Substitutions in an antibody Fv modelled against a DUF421 protein

The starting design is an antibody Fv paired with a DUF421 domain-containing protein from Paenibacillaceae, possibly just one domain of it. Every structure and outcome here reflects a prediction of the interface rather than an experiment.

Target: MSETIVKLSQNNALMVEQLRQKGLSDEQIVNDAIARTLPVDDSMFEFDYNELSNFVEQELSTLQSALRDGYQIKYNTIRGIRCWILIVFEQDPVLVFDAGKEAVYATLNKTQQQQLQQVLSHGWQLSVLNEETGEIVIKPIG

Starting design: VH: QVQLQQSGAELMKPGASVKISCKATGYTYLTNAMEWVKQRPGHGLEWIGEISFSFKLPNYNEKFKGKATFTADTSSNTAYMQLSSLTSEDSAVYYCARPFLRGLYSFYYWGQGTSVTVSS VL: DIKMTQSPSSMYASLGERVTITCKASQDIDDFLSWFQQKPGKSPKTLIYRASTLLDGVPSRFSGSGSGQDYSLTISSLEYEDMGIYYCLQDDLTPFTFGSGTKLEIK

Folding the sequences together gives this model.
């Protein structure tokens, strides 16, 4: 039976990626989440890492699998997709958040597109607007 | 400290056009948009729309489509709003405001305002 | 469009009084709610975002509360410098919309 990629909530995924950007190793993230010694987030995101520690109390193996093998985000919002791209790729994408017209515009190379495609929730579709420039758009399916 | 410096007050004739600038200084990297807001005396605040500096993608409040046109110059970190076919109803103070991200949420720094007066 | 119903439209209060201003959204706005203060002749100044998060440098007598559709700004002990007009803004969905404002005066 093949191993499936685990799913993280959007907030847990964002917190994990911000901790990685702060320079914590995956082992440090796990150990400090268990010990409830994750740092206070002084970034512009102001995450409450107690939420990640609460998750670990019930779902340690899920976090370990996500860090080791990757993850998919369970339910994205347009602003959560923005934040993920900003944290992981250090690019502030362009949002359209008019109801019924939601979209995220970014410029991503092929490796970055593959990374984003792996984590992106099933309800969101990535389309390439220009292969040479790497311009892409992400929209809700349906 | 982020500062938004707007162009000076304008006295305009009916039917003319005016272009207002808003330059961000002290800016750190992480916002991509500029908001535009209208305030008429006694009428509160109305969102006109926004433009991104990346993609130069405007999004207009339907009420202001055809009235306002947004442009941006990424190299100078300056946004512009042009108001066309001016009438007395366009007499107002116009603000730019810039969102700064905190997680999924934004807070706004505001420019000092640009007064536009359309003479009769 | 999301309608923001702000009340009261104006009020008089004494120094040291507790003041509460409310905004009701026509739908759930998921804490995408900011409060601004505008003093005469000045641009708006952000006090609170995310319904309850105080911006750095804003006096601790200001607080925000609420969720969903119902939000409040509270001044725990009114000071002379707090006179002005207060606005809420929803930035959940475009078009972004403001409350009609609350003029706060000392009696």
């Amino acid at each position: 039976m093949s191993e499936t990629i685990v799913k993280l909530s959007q907030n847990n995924a964002l917190m994990v990626e911000q901790l990685r950007q702060k320079g914590l190793s995956d082992e440090q993230i796990v150990n400090d989440a268990i010990a409830r010694t994750l740092p206070v987030d002084d970034s512009m995101f102001e995450f409450d890492y107690n939420e990640l520690s609460n998750f670990v109390e019930q779902e340690l193996s899920t976090l370990q699998s996500a860090l080791r093998d990757g993850y998919q985000i369970k339910y994205n919002t347009i602003r959560g997709i923005r934040c993920w791209i900003l944290i992981v790729f250090e690019q502030d994408p362009v949002l359209v958040f008019d109801a019924g017209k939601e979209a995220v515009y970014a410029t991503l190379n092929k490796t970055q597109q593959q990374q984003l495609q792996q984590v992106l929730s099933h309800g969101w579709q990535l389309s390439v607007l220009n292969e040479e420039t790497g311009e892409i758009v992400i929209k809700p399916i349906g | 400290q982020v500062q938004l410096q707007q162009s000076g007050a304008e006295l305009m004739k009916p039917g003319a056009s005016v272009k207002i600038s808003c330059k961000a200084t002290g800016y750190t990297y992480l916002t991509n948009a500029m908001e535009w807001v209208k305030q008429r005396p006694g009428h509160g605040l109305e969102w006109i729309g926004e433009i991104s500096f990346s993609f130069k993608l405007p999004n207009y409040n339907e009420k202001f489509k055809g009235k306002a046109t947004f442009t941006a110059d990424t190299s100078s970190n300056t946004a512009y709003m042009q108001l066309s076919s001016l009438t007395s109803e366009d007499s107002a103070v116009y603000y730019c405001a810039r969102p700064f991200l905190r997680g999924l949420y934004s807070f706004y720094y505001w420019g000092q305002g640009t007064s536009v007066t359309v003479s009769s | 469009d999301i309608k923001m119903t702000q009340s009261p439209s104006s009020m008089y209060a004494s120094l040291g009084e507790r003041v509460t201003i409310t905004c009701k959204a026509s739908q759930d706005i998921d804490d995408f709610l900011s409060w601004f203060q505008q003093k005469p002749g000045k641009s708006p100044k952000t006090l609170i975002y995310r319904a309850s998060t105080l911006l750095d440098g804003v006096p601790s007598r200001f607080s925000g509360s609420g969720s969903g559709q119902d939000y409040s700004l509270t001044i725990s002990s009114l000071e002379y410098e707090d006179m002005g007009i207060y606005y809420c803004l929803q930035d959940d969905l475009t078009p972004f919309t403001f409350g009609s404002g609350t003029k706060l005066e000392i009696k």

Numbering is sequential along each chain. Binder residues are marked VH or VL, and unmarked residues are the target's.

CDR-H3 lies between the target loop carrying M44 and E46 and the helix carrying R79, R82 and C83. CDR-H2 covers strand residues V94 and Y105, while CDR-H1 reaches L86 and the target's D92. CDR-L3 holds R79 and runs along F97 and D98. Each step starts from the best design so far and is judged against it.

Step 1. Q: In CDR-H3, VH G103 forms a backbone hydrogen bond with M44, and VH L104 rests against R79 and C83. How do VH G103->E and VH L104->R affect the bound state? A: It is predicted to be greatly destabilised, and both are dropped. No reliable pose emerges. Glutamate may crowd the loop, or arginine may be repelled by R79.

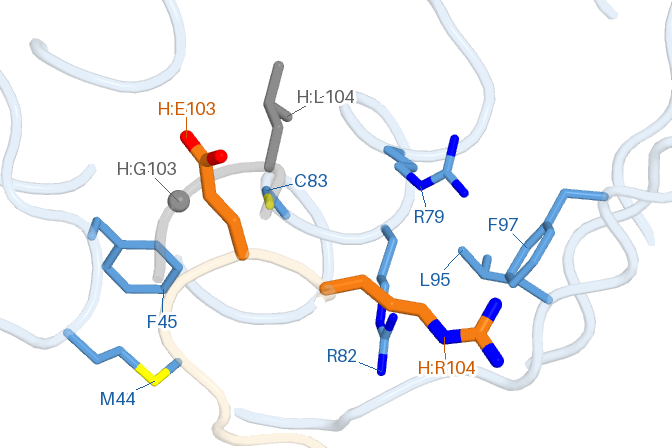
VH G103->E and VH L104->R overlaid on the earlier pose near M44, R79 and C83, with old side chains gray, new ones orange and target residues blue. In every panel, a dashed line is a polar contact in that particular model; the discussion ignores those that don't recur across predictions.

Step 2. Q: VH L101 touches M44 and R82, while VH S106 has no steady partner. What do VH L101->I and VH S106->D do to binding strength? A: Predicted strength increases, and both are carried forward. The isoleucine additionally reaches F45 and L86, and the aspartate forms a salt bridge with R82. Closer packing and charge pairing could both contribute.

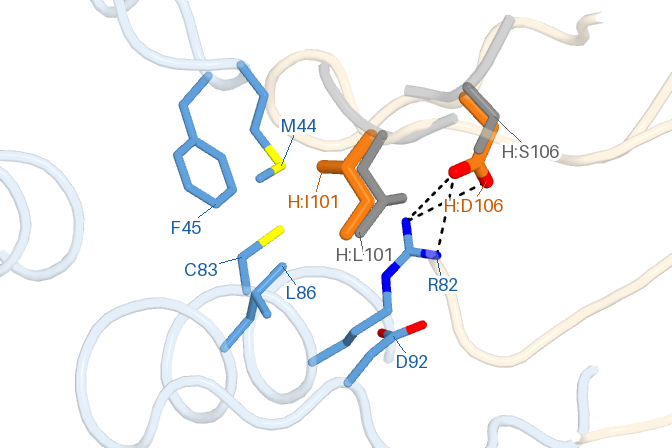
VH L101->I and VH S106->D with M44, F45, R82 and L86.

Step 3. Q: VH F107 makes no lasting target contact, and VL L93 in CDR-L3 now only grazes F97 and A99. Is VH F107->Y with VL L93->Y a gain, a loss or neutral? A: A predicted gain, and both are kept. VL Y93 lies against A99 and E102, while VH Y107 still has no partner. The ring's broader coverage may help, though an indirect VH effect remains possible.

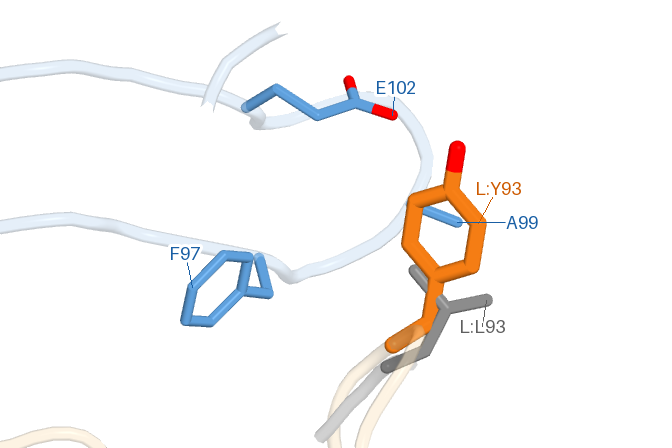
VL L93->Y with F97, A99 and E102.

Step 4. Q: Framework residue VL Y49 brushes E46, and VL D92 holds R79 by a salt bridge and a backbone hydrogen bond. Is the variant with VL Y49->A and VL D92->V predicted to bind better? A: No, far worse, and it is discarded. Its placement is uncertain. Valine cannot balance the charge of R79, a plausible cause, although losing the framework ring may also matter.

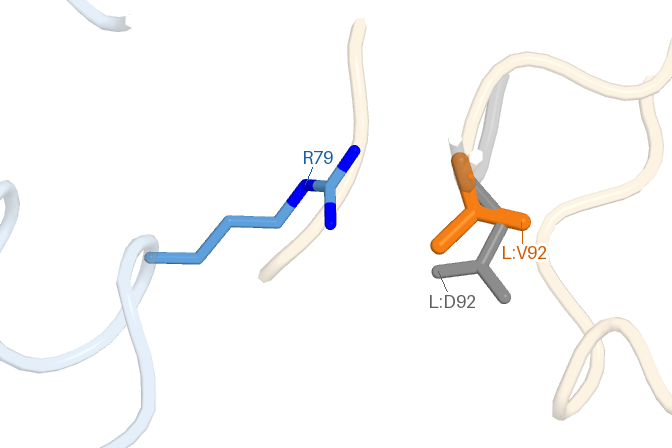
VL D92->V overlaid on the earlier pose beside R79.

Step 5. Q: VH L57 in CDR-H2 leans on Y105, and VL F96 in CDR-L3 on F97. Do VH L57->M and VL F96->L impair binding? A: No, predicted binding improves, and both are adopted. Each keeps its partner, VL T94 gains a backbone hydrogen bond with F97, and VL Y93 leaves E102. The more flexible side chains may let the loops settle against the target.

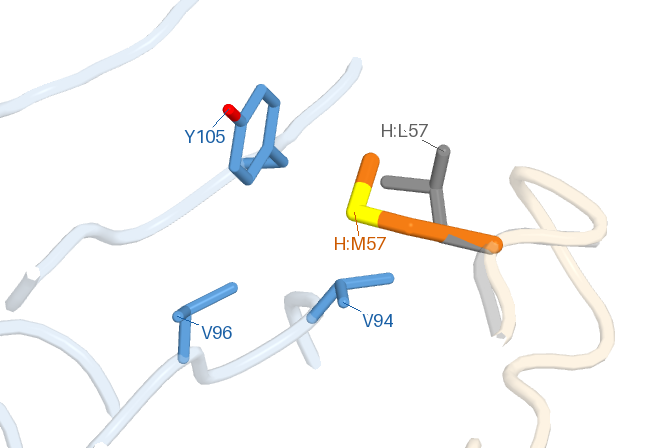
VH L57->M with V94, V96 and Y105.

Step 6. Q: VH N32 in CDR-H1 nestles against the target's D92 and hydrogen-bonds to it, and VH G103 bonds to the M44 backbone. Do VH N32->H and VH G103->S reduce affinity? A: Yes, predicted affinity falls, so neither stays. Serine adds hydrogen bonds to F45 and E46, but histidine retains only the bond made through its own backbone. VH L104 also shifts from R79 toward L14. The new bonds apparently fail to repay these losses.

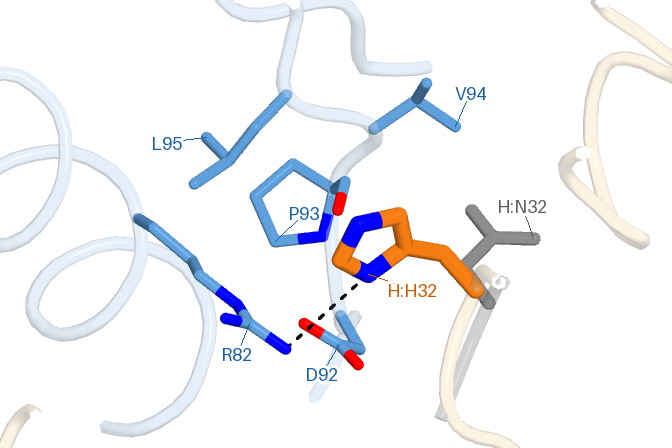
VH N32->H with the target's R82, D92 and V94.

Step 7. Q: VH R102 touches M44 and pairs with E46, and VH D106 pairs with R82. What happens to the bound state with VH R102->D and VH D106->T? A: It is destabilised in the prediction, and the pair is rejected. Both salt bridges vanish, and VH D102 sits near the like-charged E46. VH G103 loses its bond to M44 and VH L104 leaves C83, suggesting that mismatched charge unsettles the loop.

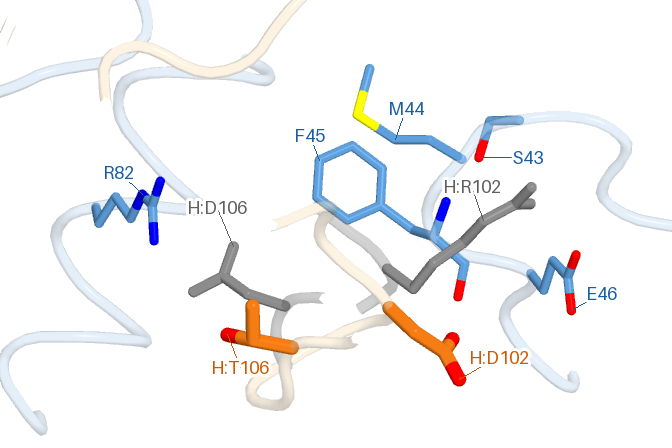
VH R102->D and VH D106->T with M44, E46 and R82.

Step 8. Q: VH T31 in CDR-H1 skims the target's R82 and D92, and VL Y93 covers A99. How does binding strength respond to VH T31->R and VL Y93->K? A: Computed strength decreases, and neither is kept. The arginine only skims the target's D92. New salt bridges join the lysine to E102 and VH D106 to R79, but VL D92 releases R79 and VH N32 loses a hydrogen bond. Those established contacts may be worth more than their replacements.

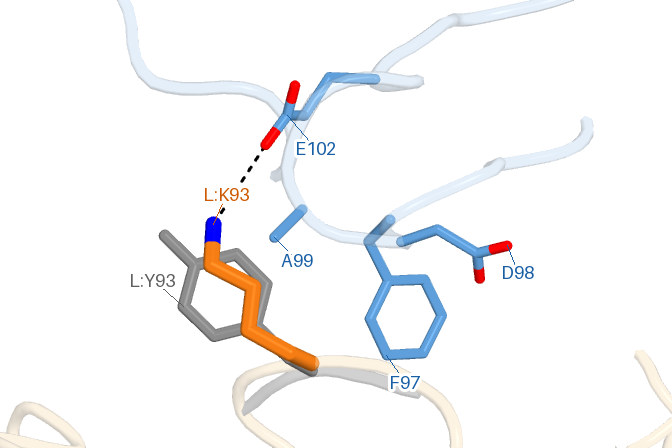
VL Y93->K with F97, A99 and E102.

Step 9. Q: VH N32 grips the target's D92, and VH D106 bridges to R82. Do VH N32->S and VH D106->S amount to a gain, a loss or neither? A: A predicted loss, so both are set aside. VH S32 keeps only its backbone's bond, and VH S106 hardly reaches R82. VH L30 picks up M44 and VH T31 bonds to the target's D92, yet serine seems a poor stand-in at one or both sites.

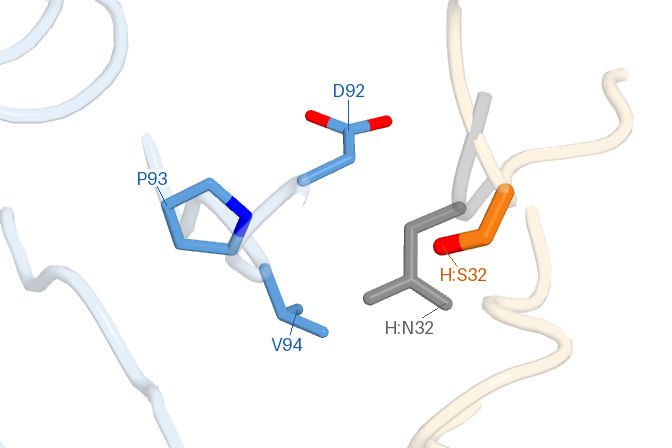
VH N32->S with the target's D92, P93 and V94.

Step 10. Q: VH I101 sits against M44 and R82, and VH R102 meets M44 and E46. Do VH I101->S and VH R102->K make a better predicted binder? A: No, a far worse one, which is abandoned. Lysine preserves the E46 salt bridge, while serine hydrogen-bonds to R82 and gives up M44. Lost hydrophobic packing at VH 101 is the likelier cause, though it is not tested alone.

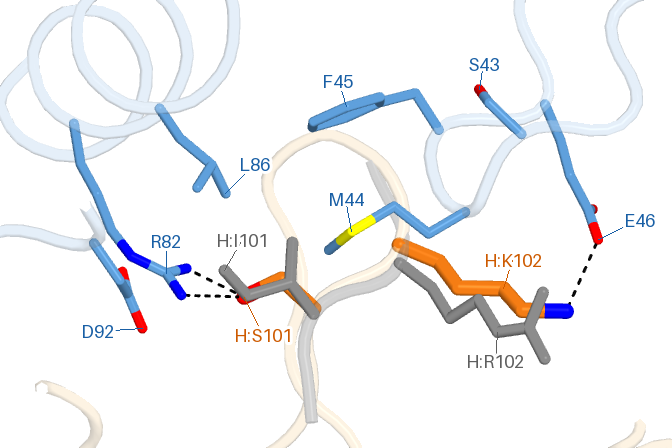
VH I101->S and VH R102->K with M44, E46 and R82.

Step 11. Q: VH R102 contacts M44 and pairs with E46, and VH L104 lies on R79 and C83. Is binding impaired by VH R102->I and VH L104->F? A: No, predicted binding is about the same, and the best design so far stands. Isoleucine touches E46 without a salt bridge, while phenylalanine keeps the leucine's partners and adds N11, L14 and G80. Wider packing may offset the lost charge pair.

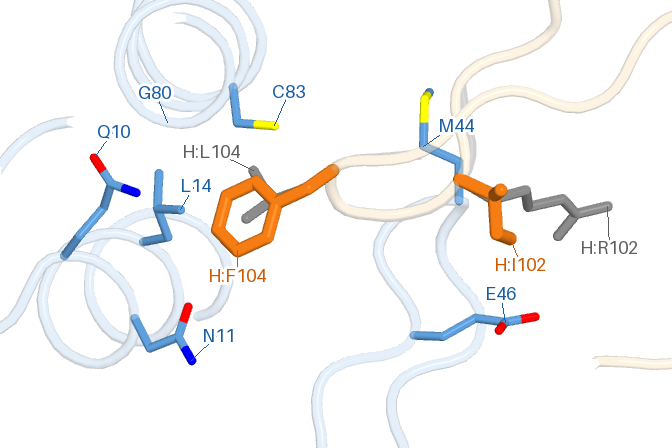
VH R102->I and VH L104->F with N11, L14, E46, G80 and C83.

Step 12. Q: VH I101 fits against M44 and R82, and the backbone of VL D91 in CDR-L3 bonds to R79. Is affinity lowered by VH I101->E and VL D91->W? A: Yes, predicted affinity drops sharply, and both are discarded. The complex cannot be placed with confidence. Burying a charge beside M44 could be costly, as could forcing a large ring next to R79.

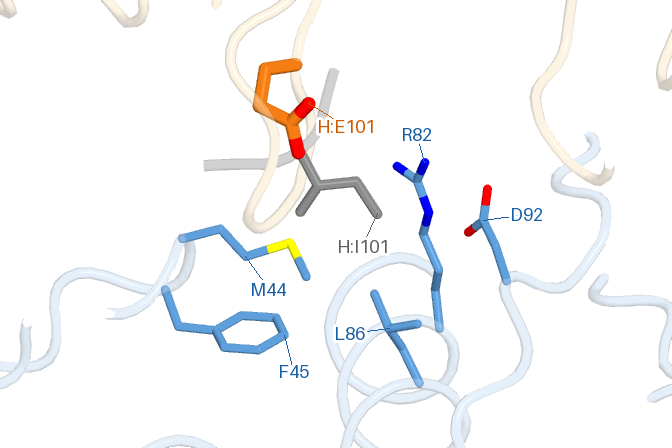
VH I101->E overlaid on the earlier pose near M44, R82 and L86.

Step 13. Q: VH E50 in CDR-H2 lightly touches L95 and F97, and VL Y93 rests on A99. How does the bound state fare with VH E50->I and VL Y93->K? A: It is predicted to be strongly destabilised, so neither is retained. Isoleucine finds no steady partner, and lysine stays on A99. As in step 8, VH D106 picks up R79, VL D92 lets it go, and VH N32 loses a bond. The repeat implicates the lysine, while the steeper fall may reflect the loss of VH E50.

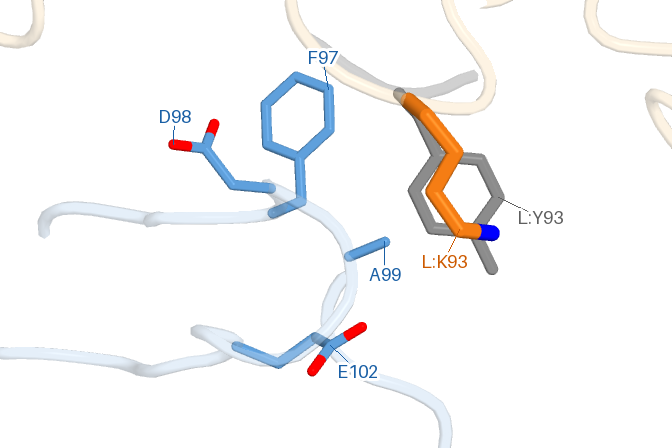
VL Y93->K among F97, D98, A99 and E102.

Step 14. Q: VH D106 pairs with R82, and VL Y93 contacts A99. What is the effect of VH D106->Y and VL Y93->N on binding strength? A: Modelled strength declines, and both are dropped. Tyrosine lies along R82 and hydrogen-bonds to it, but offers no opposite charge. Asparagine leaves A99 and bonds to the F97 backbone, while VL T94 loses its own bond there. Either trade could explain the decline.

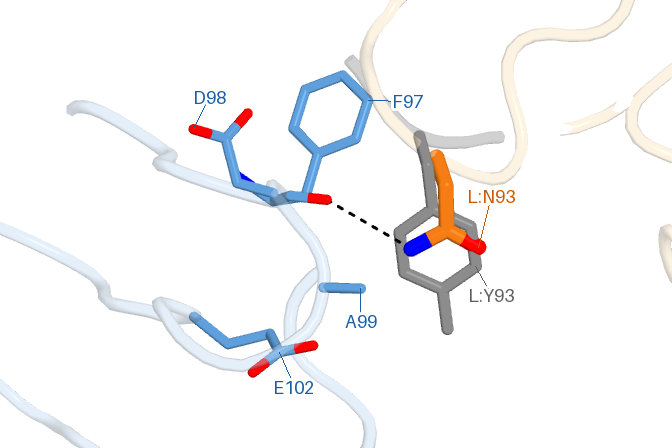
VL Y93->N with F97, D98 and A99.

Step 15. Q: VH I101 contacts M44 and R82, and VH D106 bridges to R82. Is restoring the starting residues, VH I101->L and VH D106->S, a gain, a loss or neutral? A: A predicted loss, so the reversal is rejected. Leucine keeps R82 but loses M44, serine only brushes R82, and the VH G103 backbone bond slips from M44 to F45. This supports the value of the step 2 pair without separating its members.

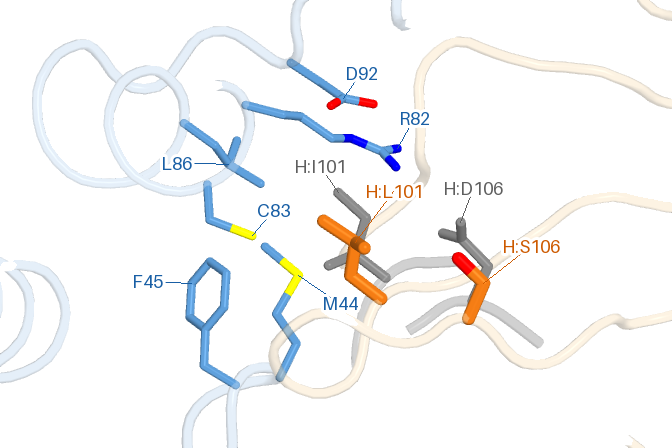
VH I101->L and VH D106->S with M44, F45 and R82.

Step 16. Q: VH Y29 in CDR-H1 touches L86, and VH S52 in CDR-H2 touches V94. Does the variant with VH Y29->F and VH S52->R come out as the better predicted binder? A: No, it is much worse and goes no further. Phenylalanine moves to M44, and arginine stays on V94. These contacts do not explain so large a fall, though a long, charged side chain may fit poorly in the serine's place.

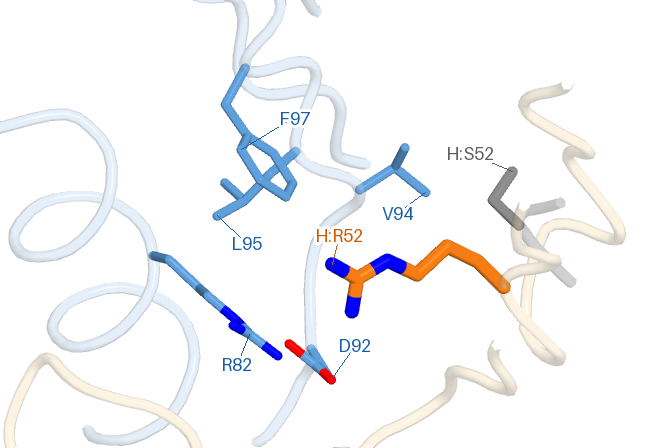
VH S52->R with V94, L95 and F97.

Step 17. Q: VH F55 in CDR-H2 spans V94, Y105, A106 and E135, and VL D91 bonds to R79 through its backbone. Do VH F55->P and VL D91->L impair binding? A: Yes, predicted binding suffers severely, and neither is kept. Proline retains only V94, which VH M57 now also touches. Leucine preserves the backbone bond, but VH L104 leaves R79. Uncovering the strands probably hurts, and removing an acid near R79 may add to the cost.

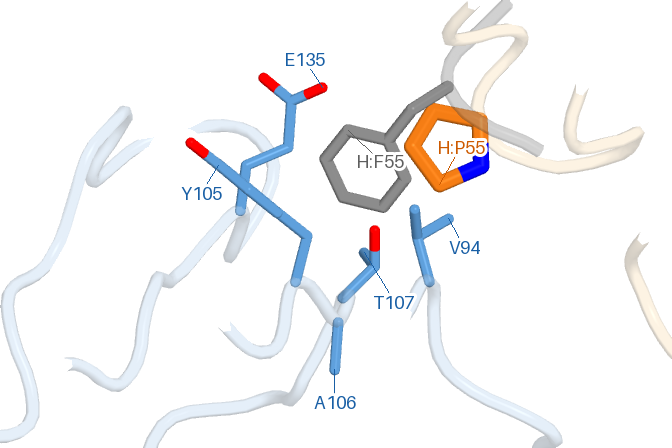
VH F55->P with V94, Y105, A106 and E135.

The overall best is the design from step 5, carrying VH L57->M, VH L101->I, VH S106->D, VH F107->Y, VL L93->Y and VL F96->L. It is predicted to bind far better than the start, with a confidently modelled interface.

Final design: VH: QVQLQQSGAELMKPGASVKISCKATGYTYLTNAMEWVKQRPGHGLEWIGEISFSFKMPNYNEKFKGKATFTADTSSNTAYMQLSSLTSEDSAVYYCARPFIRGLYDYYYWGQGTSVTVSS VL: DIKMTQSPSSMYASLGERVTITCKASQDIDDFLSWFQQKPGKSPKTLIYRASTLLDGVPSRFSGSGSGQDYSLTISSLEYEDMGIYYCLQDDYTPLTFGSGTKLEIK

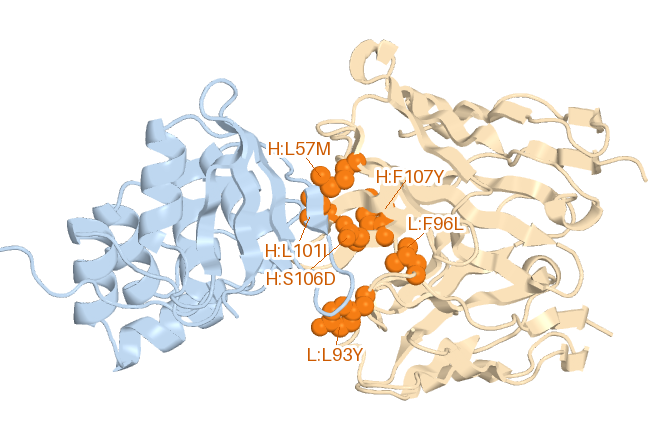
The whole final complex, with the target pale blue, the binder pale orange and side chains that differ from the start as orange spheres.

Because substitutions come in pairs, preferences at single positions are inferences. The predictions favor acids facing the target's helical arginines, VL D92 at R79 and VH D106 at R82, with VL D91 left in place. They favor hydrophobic cover from VH I101 on M44, VH L104 on C83, VH F55 and VH M57 on the strands, and VL L96 on F97. Tyrosine suits VL 93 beside A99, while VH N32 and VH G103 supply hydrogen bonds to the target's D92 and M44. VH R102 complements E46, though isoleucine there is tolerated alongside VH F104.

The predictions disfavor polar or charged residues at VH 101, an acid facing E46, lysine at VL 93, and bulky charged residues at VH 52, VH 103 or VH 104. A new hydrogen bond or salt bridge seems to offer little when it displaces the contacts that already hold the interface together.